The target was a ubiquitin-like domain-containing protein from Oscillospiraceae, or possibly one domain of it. The site was a patch of hydrophobic strand residues bordered by charged loops, and the binder was a 121-residue nanobody.

Target sequence: MVISMKKISVAVTVPALGNIYDFIVPDSLSVAHVQQLMARILCSEYGVQQGAEELSLFDKADGTVLRQECSFRQLGITDGAQLVLM

Starting nanobody: QVQLQESGGGLVQPGGSLRLSCAASGRTFGTYSDSWFRQAPGKEREFVATAKVRNGATFYADSVQGRFTVSRDNAKNTVYLQMNSLKPEDTAVYYCAIIIRLSPRSKEQYWGQGTQVTVSS

Predicted starting complex, target first:
């Protein structure tokens, strides 16, 4: 099986850290998986600690939580989306 | 299965304060976030604030940032919305809800019945 690795850029507000961070992530990964990657990237690339446990992603515009088992592709999250990680 | 019940609404003067409560029942609530929404007459329902169950993290709409505080009492399975410095523009029916995005146009959602908040001289 060939898995398409389309990547999208998302702007993520992290209230615990008080900043907005840009991520480029495959849109085929589950929200749960992306959340773990974001926590890891924040630590390794920006020198900040964001606890990975019990994270959620929200649509910034309407405050709805993204279902953990769905991918960004399934949810219709596209390039330039604005999200909240907390 | 999940049931949400708001309380604490009422009439208050501008500059006043009010605390809303949302009690959850029917099943374990502990894997999601509780959100507050409001709907003024003739307007679309809008997001107000979210509190996460486990870690207490919060996120607010710009219009209420700094004036409203959301908190949670896990022992009572209850989320609160403390509303300070109220303005006439805050007049609305306030709802607590759990809303989970499933697709661009589909959501899993659970709503309370709403509680009226009126801010008037």
């Amino acid at each position: 099986m060939v898995i398409s690795m389309k990547k999208i850029s998302v702007a993520v507000t992290v209230p615990a850290l008080g900043n907005i961070y840009d991520f480029i992530v495959p849109d085929s990964l589950s929200v749960a998986h992306v959340q773990q990657l974001m926590a890891r990237i924040l630590c390794s690339e920006y020198g900040v600690q964001q606890g990975a446990e019990e994270l959620s992603l929200f649509d910034k515009a309407d405050g709805t939580v993204l279902r953990q088992e769905c991918s960004f592709r399934q949810l219709g999250i596209t390039d330039g989306a604005q999200l909240v990680l907390m | 299965q999940v049931q949400l019940q708001e309380s604490g609404g009422g009439l208050v003067q501008p500059g006043g304060s009010l605390r809303l409560s949302c009690a959850a029942s029917g099943r374990t609530f502990g894997t999601y976030s509780d959100s507050w929404f409001r709907q003024a007459p003739g307007k679309e329902r809008e997001f107000v604030a979210t509190a996460k169950v486990r870690n207490g993290a919060t996120f607010y709409a710009d219009s209420v940032q700094g004036r409203f505080t959301v908190s949670r009492d896990n022992a009572k399975n209850t989320v609160y919305l403390q509303m300070n410095s109220l303005k006439p523009e805050d007049t609305a029916v306030y709802y607590c809800a759990i809303i989970i995005r499933l697709s661009p146009r589909s959501k899993e959602q659970y709503w309370g019945q709403g509680t009226q908040v009126t801010v008037s001289s």

Numbering ran sequentially along each chain, without an antibody scheme. All structures and effects on binding were computed rather than measured.

Initially, the nanobody's CDR2 covered target F58, V84 and M86, while CDR3 paired backbone to backbone with target V65 and R67. Each design was made from the best so far, the incumbent, and compared with it.

## Design 1

The substitutions were S35→R, T58→P, F59→W and L102→F. In CDR2, F59 had packed against target K60, V84 and M86. In CDR3, L102 had rested on target R67, while S35 and T58 only grazed the surface.

The variant was predicted to perform far worse than the starting nanobody, and no reliable pose emerged. Three side chains grew and proline restricted the backbone, so crowding or distortion was plausible.

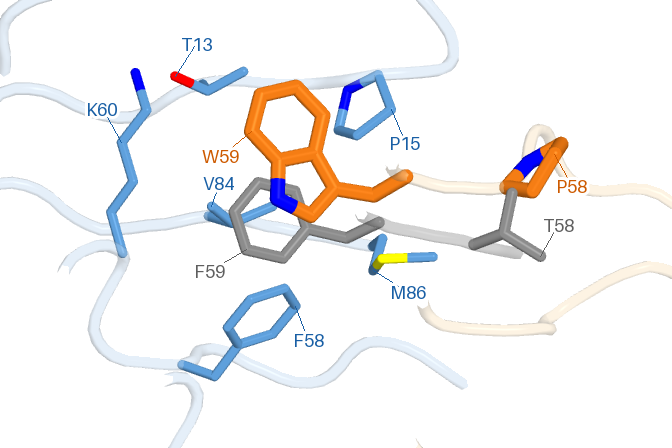
F59→W and T58→P near target P15, K60, V84 and M86, with old side chains gray, new ones orange and target residues blue. Each close-up shows one of several predicted models, with close polar atoms joined by dashes; the text follows the consensus of the predictions, so the two can differ.

## Design 2

This design paired A57→Y in CDR2 with K107→Y in CDR3. A57 had touched target M86, and K107 had lain against target T64 and formed a salt bridge with target D62.

The predicted outcome was a gain of affinity, making this the incumbent. The pose shifted, with Y57 covering target P15, A16 and M86, and Y107 settling on target V65. Binder Y32 also gained a hydrogen bond to target S56. Burying nonpolar surface under two rings probably outweighed the lost salt bridge, though neither tyrosine was tested alone.

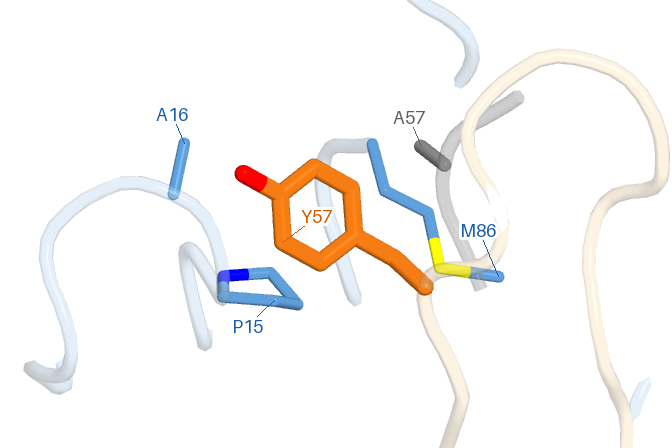
A57→Y beside target P15, A16 and M86.

## Design 3

Next came T50→K, Y57→L, R101→I and R105→K. T50 had packed on target F58 and hydrogen-bonded to the target's G63 backbone, and Y57 had covered its P15 patch. R101 had paired with target E54, while R105 made little contact.

Predicted binding fell sharply, and the complex could not be placed with confidence. A long, charged lysine may have fitted poorly in threonine's small space, but the ring and salt bridge were removed too.

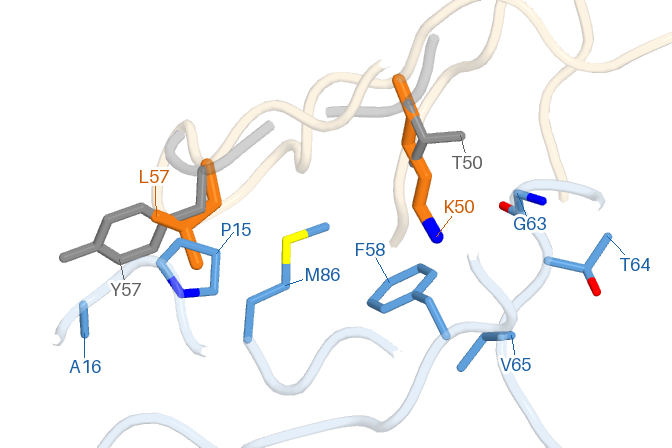
T50→K and Y57→L, overlaid on the earlier pose, near target P15, F58, G63 and M86.

## Design 4

Here S33→Y and T50→S accompanied R101→M and Y107→L. S33 and T50 had faced target F58, R101 had paired with target E54, and Y107 had rested on target V65.

The variant was predicted to perform far worse than the incumbent and had no dependable pose. Tyrosine at 33 may have crowded target F58, while the other changes removed packing surface or charge.

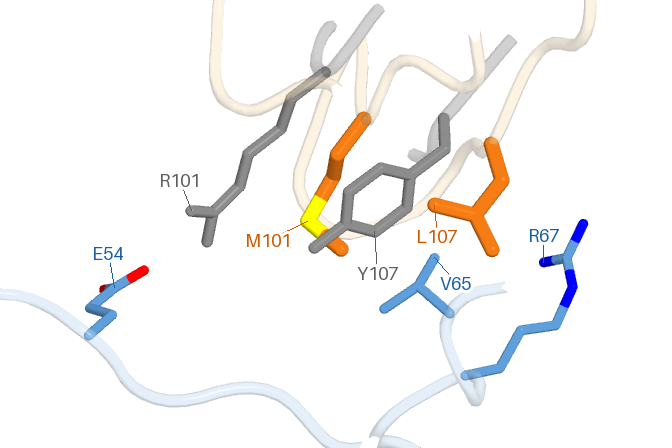
Y107→L and R101→M, overlaid on the earlier pose, near target E54, V65 and R67.

## Design 5

Y32→L in CDR1 came with P104→G and R105→G in CDR3. Y32 had hydrogen-bonded to target S56 and packed on target V65. P104 had no lasting contact, and R105 brushed target R67 and E69.

The prediction was a gain of affinity, and all three were carried forward. L32 stayed on target V65, joined by binder I99, and binder S33 regained target F58, although R101 lost its salt bridge. The smaller side chain and more flexible loop may have let the hydrophobic surfaces settle together.

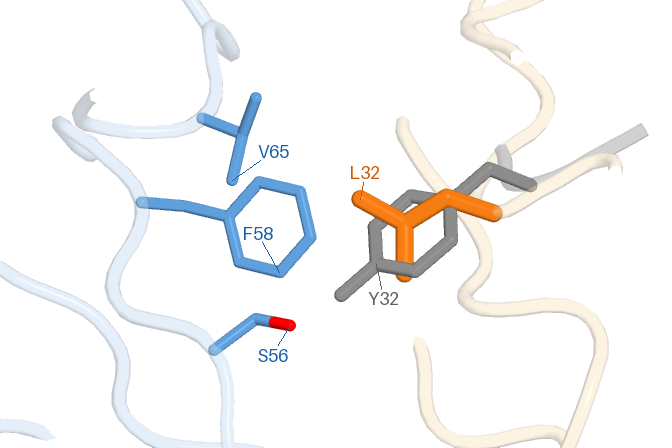
Y32→L beside target S56, F58 and V65.

## Design 6

The substitutions were L32→F, F59→Y, R101→T and Y107→R. L32 and Y107 had shared target V65, with Y107 also on target R67. F59 had spanned target F58, K60, G63, V84 and M86, and R101 skimmed target Q68.

Modelled binding dropped steeply, leaving no trustworthy pose. Arginine beside target R67 could have been repelled, and a hydroxyl at 59 may have been costly to bury.

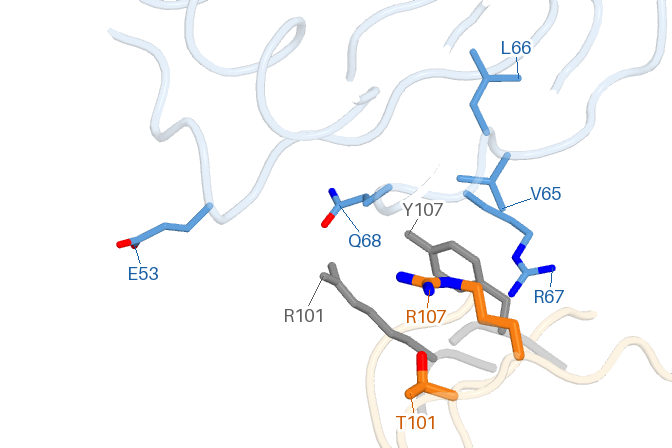
Y107→R and R101→T, overlaid on the earlier pose, near target V65, R67 and Q68.

## Design 7

This design combined L32→T, R54→G and Y57→L. L32 had packed on target V65, R54 had formed a salt bridge with target E54, and Y57 had covered target P15, A16 and M86.

It was predicted to perform far worse than the incumbent. L57 reached the same partners, but T32 left target V65, G54 made no contact, and binder K52 lost its hydrogen bond to target S56. Reduced hydrophobic coverage probably contributed.

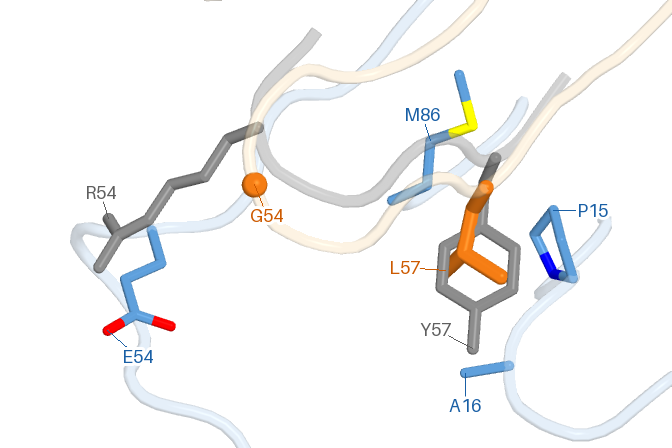
Y57→L and R54→G near target P15, A16, E54 and M86.

## Design 8

N55→H was paired with I99→W. N55 had grazed target M86, and I99 had packed on target V65.

The predicted outcome was a loss of affinity. H55 made no steady contact. W99 reached target T64 as well as V65, and other contacts appeared, but binder T50 left target F58 and K52 lost its bond to target S56. The bulky indole may have unseated CDR2.

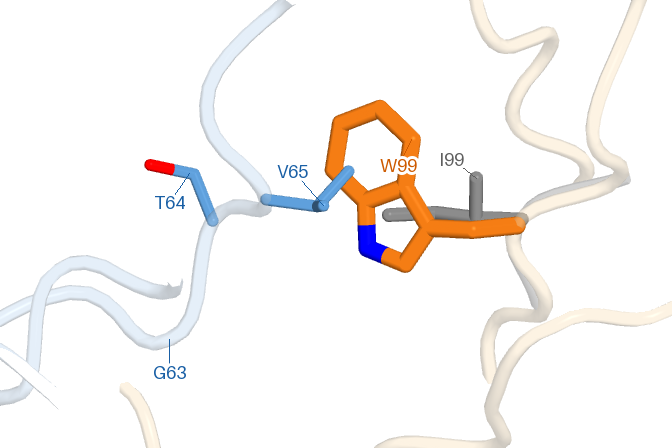
I99→W beside target G63, T64 and V65.

## Design 9

Next were L32→P, T58→D, G105→L and Y107→Q. L32 and Y107 had both packed on target V65, whereas T58 and G105 lay at the fringe.

Computed binding went down heavily, and the nanobody moved. L105 found target L17, but P32 and D58 were out of contact, Q107 hardly touched, and CDR2 lost polar bonds. Removing two hydrophobic partners of target V65 likely loosened the pose.

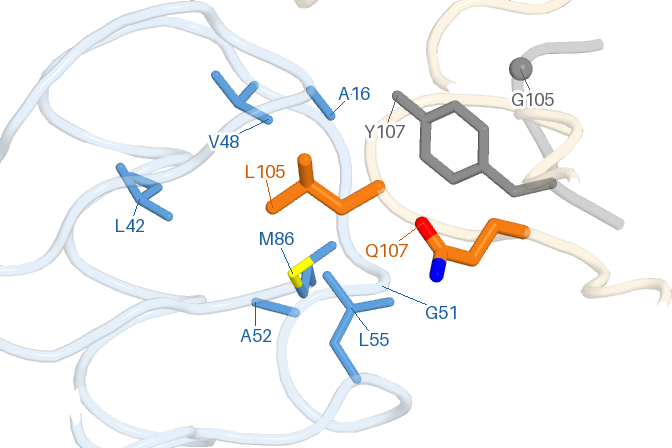
G105→L and Y107→Q, with the old binder overlaid on the new pose, near target A16, L55 and M86.

## Design 10

S35→M and T58→F came with K52→N. S35 and T58 had made only glancing contacts. K52, in CDR2, had hydrogen-bonded to target S56 and to the backbone of target E54 and M86.

The variant was predicted to perform far worse than the incumbent. In a shifted pose, M35 packed on target F58 and G63, while binder L32 and S33 lost their hydrophobic partners. N52 kept the backbone bonds but missed target S56, perhaps for want of lysine's reach.

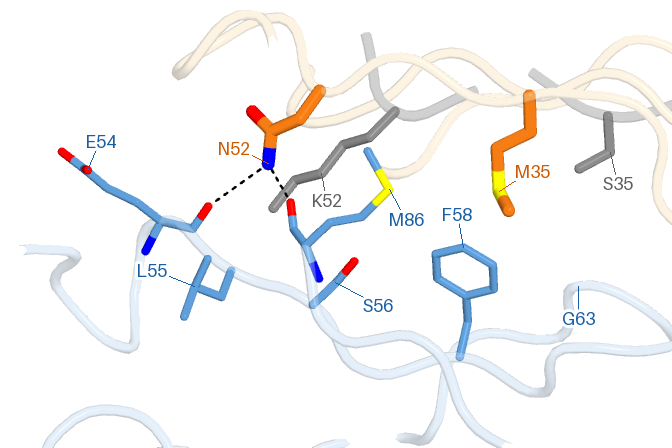
K52→N and S35→M near target E54, S56, F58, G63 and M86.

## Design 11

Both substitutions, I99→V and G105→R, lay in CDR3. I99 had packed on target V65, and G105 had brushed target E69.

The prediction was essentially unchanged affinity, so the incumbent stayed. V99 retained the packing and R105 only skimmed the target, suggesting that little was gained or lost at either position.

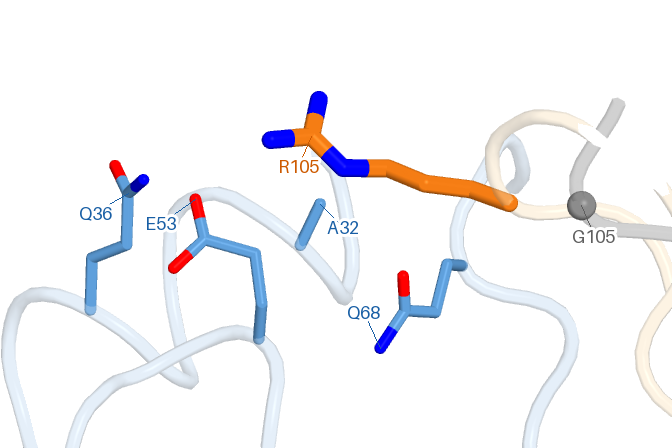
G105→R near target A32, Q36, E53 and Q68.

## Design 12

This design carried G30→N, S33→A, R54→S and Q109→K. S33 had packed on target F58 and R54 had paired with target E54. G30 and Q109 had no stable contacts.

Predicted binding went up, and this became the incumbent. A33 stayed on target F58, while N30, S54 and K109 stood clear. Binder R101 took over the salt bridge to target E54, and binder G105 formed a backbone hydrogen bond with target Q68. Alanine may have suited the aromatic surface, and serine may have made room for R101, but neither effect was isolated.

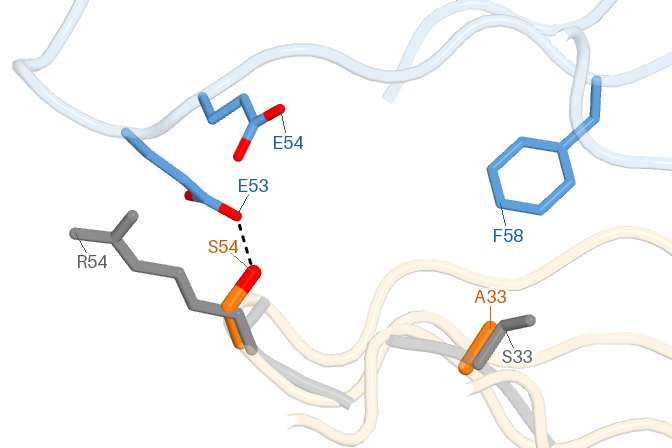
S33→A and R54→S near target E53, E54 and F58.

## Design 13

The substitutions were L32→M, T50→D and F59→W. L32 had touched target V65, T50 had packed on target F58, and F59 had filled the adjoining hydrophobic patch.

The variant was predicted to perform far worse than the incumbent, without a credible pose. Burying aspartate against a phenyl ring would be costly, and tryptophan may have been too large.

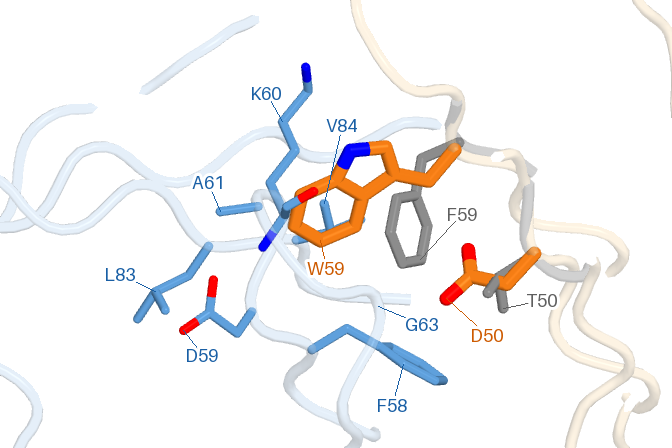
F59→W and T50→D, overlaid on the earlier pose, near target F58, K60, G63 and V84.

## Design 14

Here F29→G and L32→Y accompanied G104→P and G105→S. L32 had packed on target V65 and G105 had bonded to the target's Q68 backbone. F29 and G104 made little or no contact.

The predicted outcome was a loss of affinity. Y32 packed on target F58 and hydrogen-bonded to target S56, which binder K52 released. S105 lacked the backbone bond. Tyrosine may have competed with K52, and the stiffer CDR3 may have fitted less well.

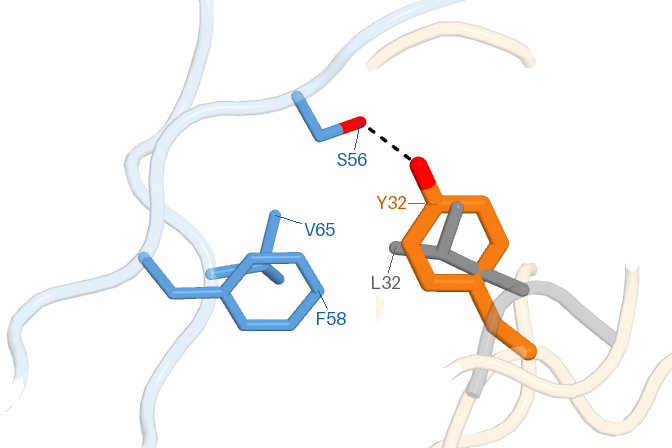
L32→Y beside target S56, F58 and V65.

## Design 15

Y57→I and F59→L came with G104→R and S106→A. The two CDR2 rings had flanked target M86. S106 had hydrogen-bonded to target E69, which G104 grazed.

Modelled binding fell a long way. I57 lost target A16, L59 kept only target K60 and V84, and A106 lost the hydrogen bond. R104 added little. The aliphatic side chains apparently could not cover what the rings had.

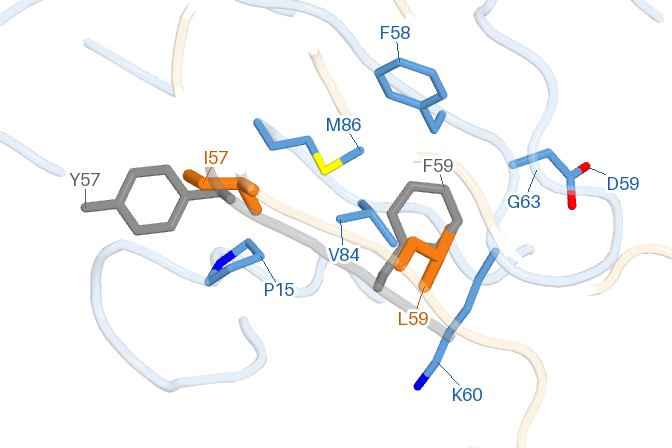
F59→L and Y57→I near target P15, F58, K60, V84 and M86.

## Design 16

S54→Y, Y57→W and F59→V all lay in CDR2. S54 had been free of the target, while Y57 and F59 had covered its surface from P15 across M86 to F58.

The variant was predicted to perform far worse than the incumbent. The pose moved, leaving W57 on target P15 alone, V59 on target K60 alone and Y54 unengaged. Losing both contacts with target M86 was a likely cause.

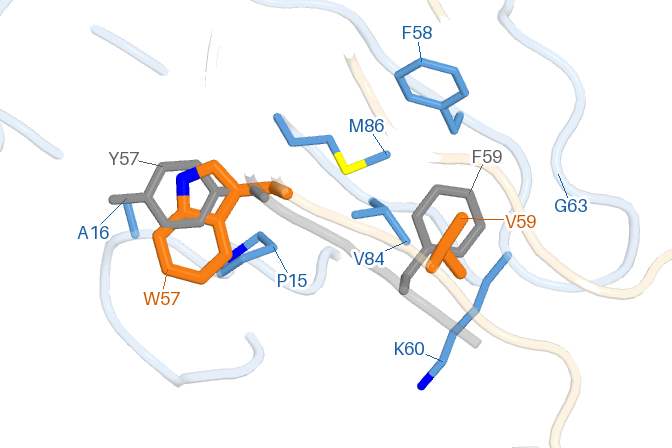
F59→V and Y57→W near target P15, K60, V84 and M86.

## Design 17

This design combined Y57→F, F59→Y, R101→L and S106→A. The rings had shared target M86, R101 had paired with target E54, and S106 had bonded to target E69.

The prediction was a large loss of affinity. F57 kept its partners, but Y59 lost target F58 and G63. Both substituted CDR3 residues lost contact, and binder G105's backbone bond disappeared. Weaker packing and missing polar bonds probably added up.

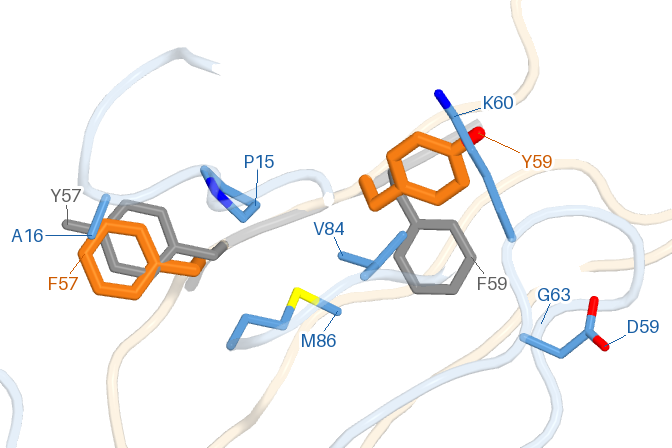
F59→Y and Y57→F near target P15, K60, G63, V84 and M86.

## Design 18

S54→R was paired with G105→R. S54 had made no steady contact, and G105 had bonded to the target's Q68 backbone.

Computed binding went down. R54 found no partner, and R105 packed on target Q68 without the hydrogen bond. Losing that bond may explain the contrast with design 11, whose parent lacked it, although R54 could also have contributed.

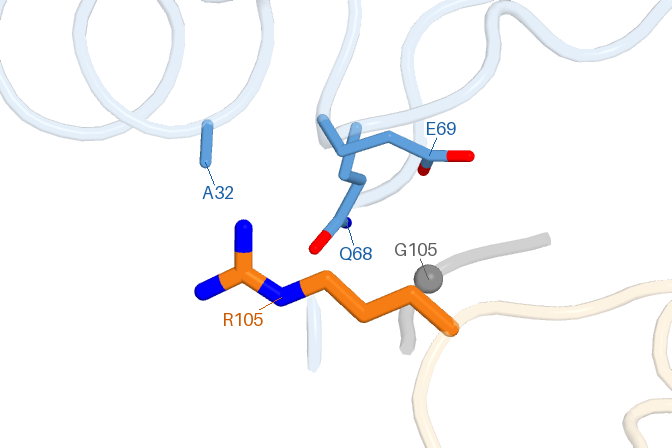
G105→R near target A32, Q68 and E69.

## Design 19

L32→Y came with S54→R. L32 had packed on target V65, while S54 had stood clear.

The variant was predicted to perform worse than the incumbent. R54 touched target E53, and Y32 again bonded to target S56 as binder K52 let go. Binder A33 and G105 also lost their contacts. The repeat of design 14's exchange suggested that tyrosine disturbed this region.

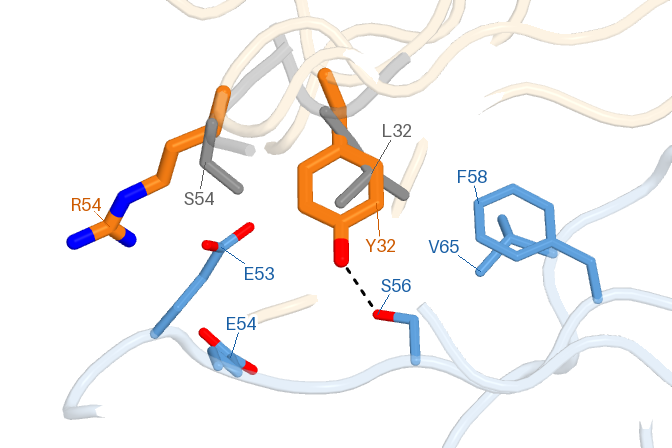
L32→Y and S54→R near target E53, E54, S56, F58 and V65.

## What the target wanted

Design 12 was the best overall, with a confidently modelled interface and predicted binding far better than the starting nanobody's. It retained A57→Y, K107→Y, Y32→L, P104→G and R105→G alongside its own G30→N, S33→A, R54→S and Q109→K.

Final sequence: QVQLQESGGGLVQPGGSLRLSCAASGRTFNTLADSWFRQAPGKEREFVATAKVSNGYTFYADSVQGRFTVSRDNAKNTVYLQMNSLKPEDTAVYYCAIIIRLSGGSYEKYWGQGTQVTVSS

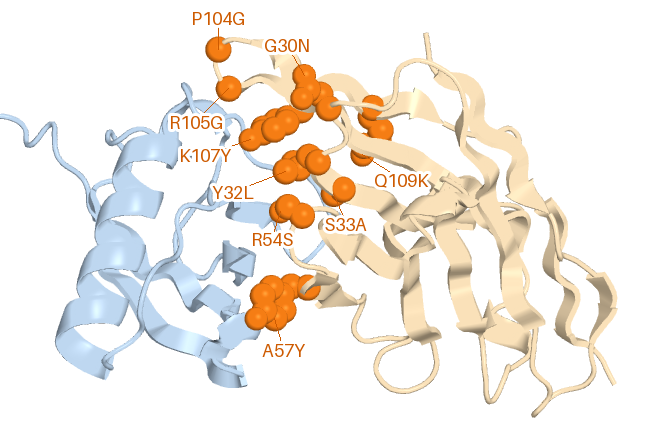
The final complex, with the target pale blue, the binder pale orange and side chains differing from the start as orange spheres.

The predictions favored a hydrophobic center, with binder Y57 on target P15, A16 and M86, and binder F59 across target F58, V84 and M86. Small, uncharged A33 and T50 suited target F58. Target V65 was best covered by L32, Y107 and isoleucine or perhaps valine at 99.

Around that center, they favored binder K52 bonding to target S56 and the nearby backbone, R101 pairing with target E54, and S106 bonding to target E69. Glycines at 104 and 105 accompanied the best fit, with G105 meeting the target's Q68 backbone. Framework F47 packed on the target's A61 to G63 loop, and framework D62 paired with target K60.

The predictions argued against replacing the rings at 57, 59 and 107, putting charge at 50, or restoring tyrosine at 32 or arginine at 54. Every design that lost K52's bond to target S56 ranked lower, whatever contacts it gained. Because substitutions always came in groups, these preferences remained inferences about combinations.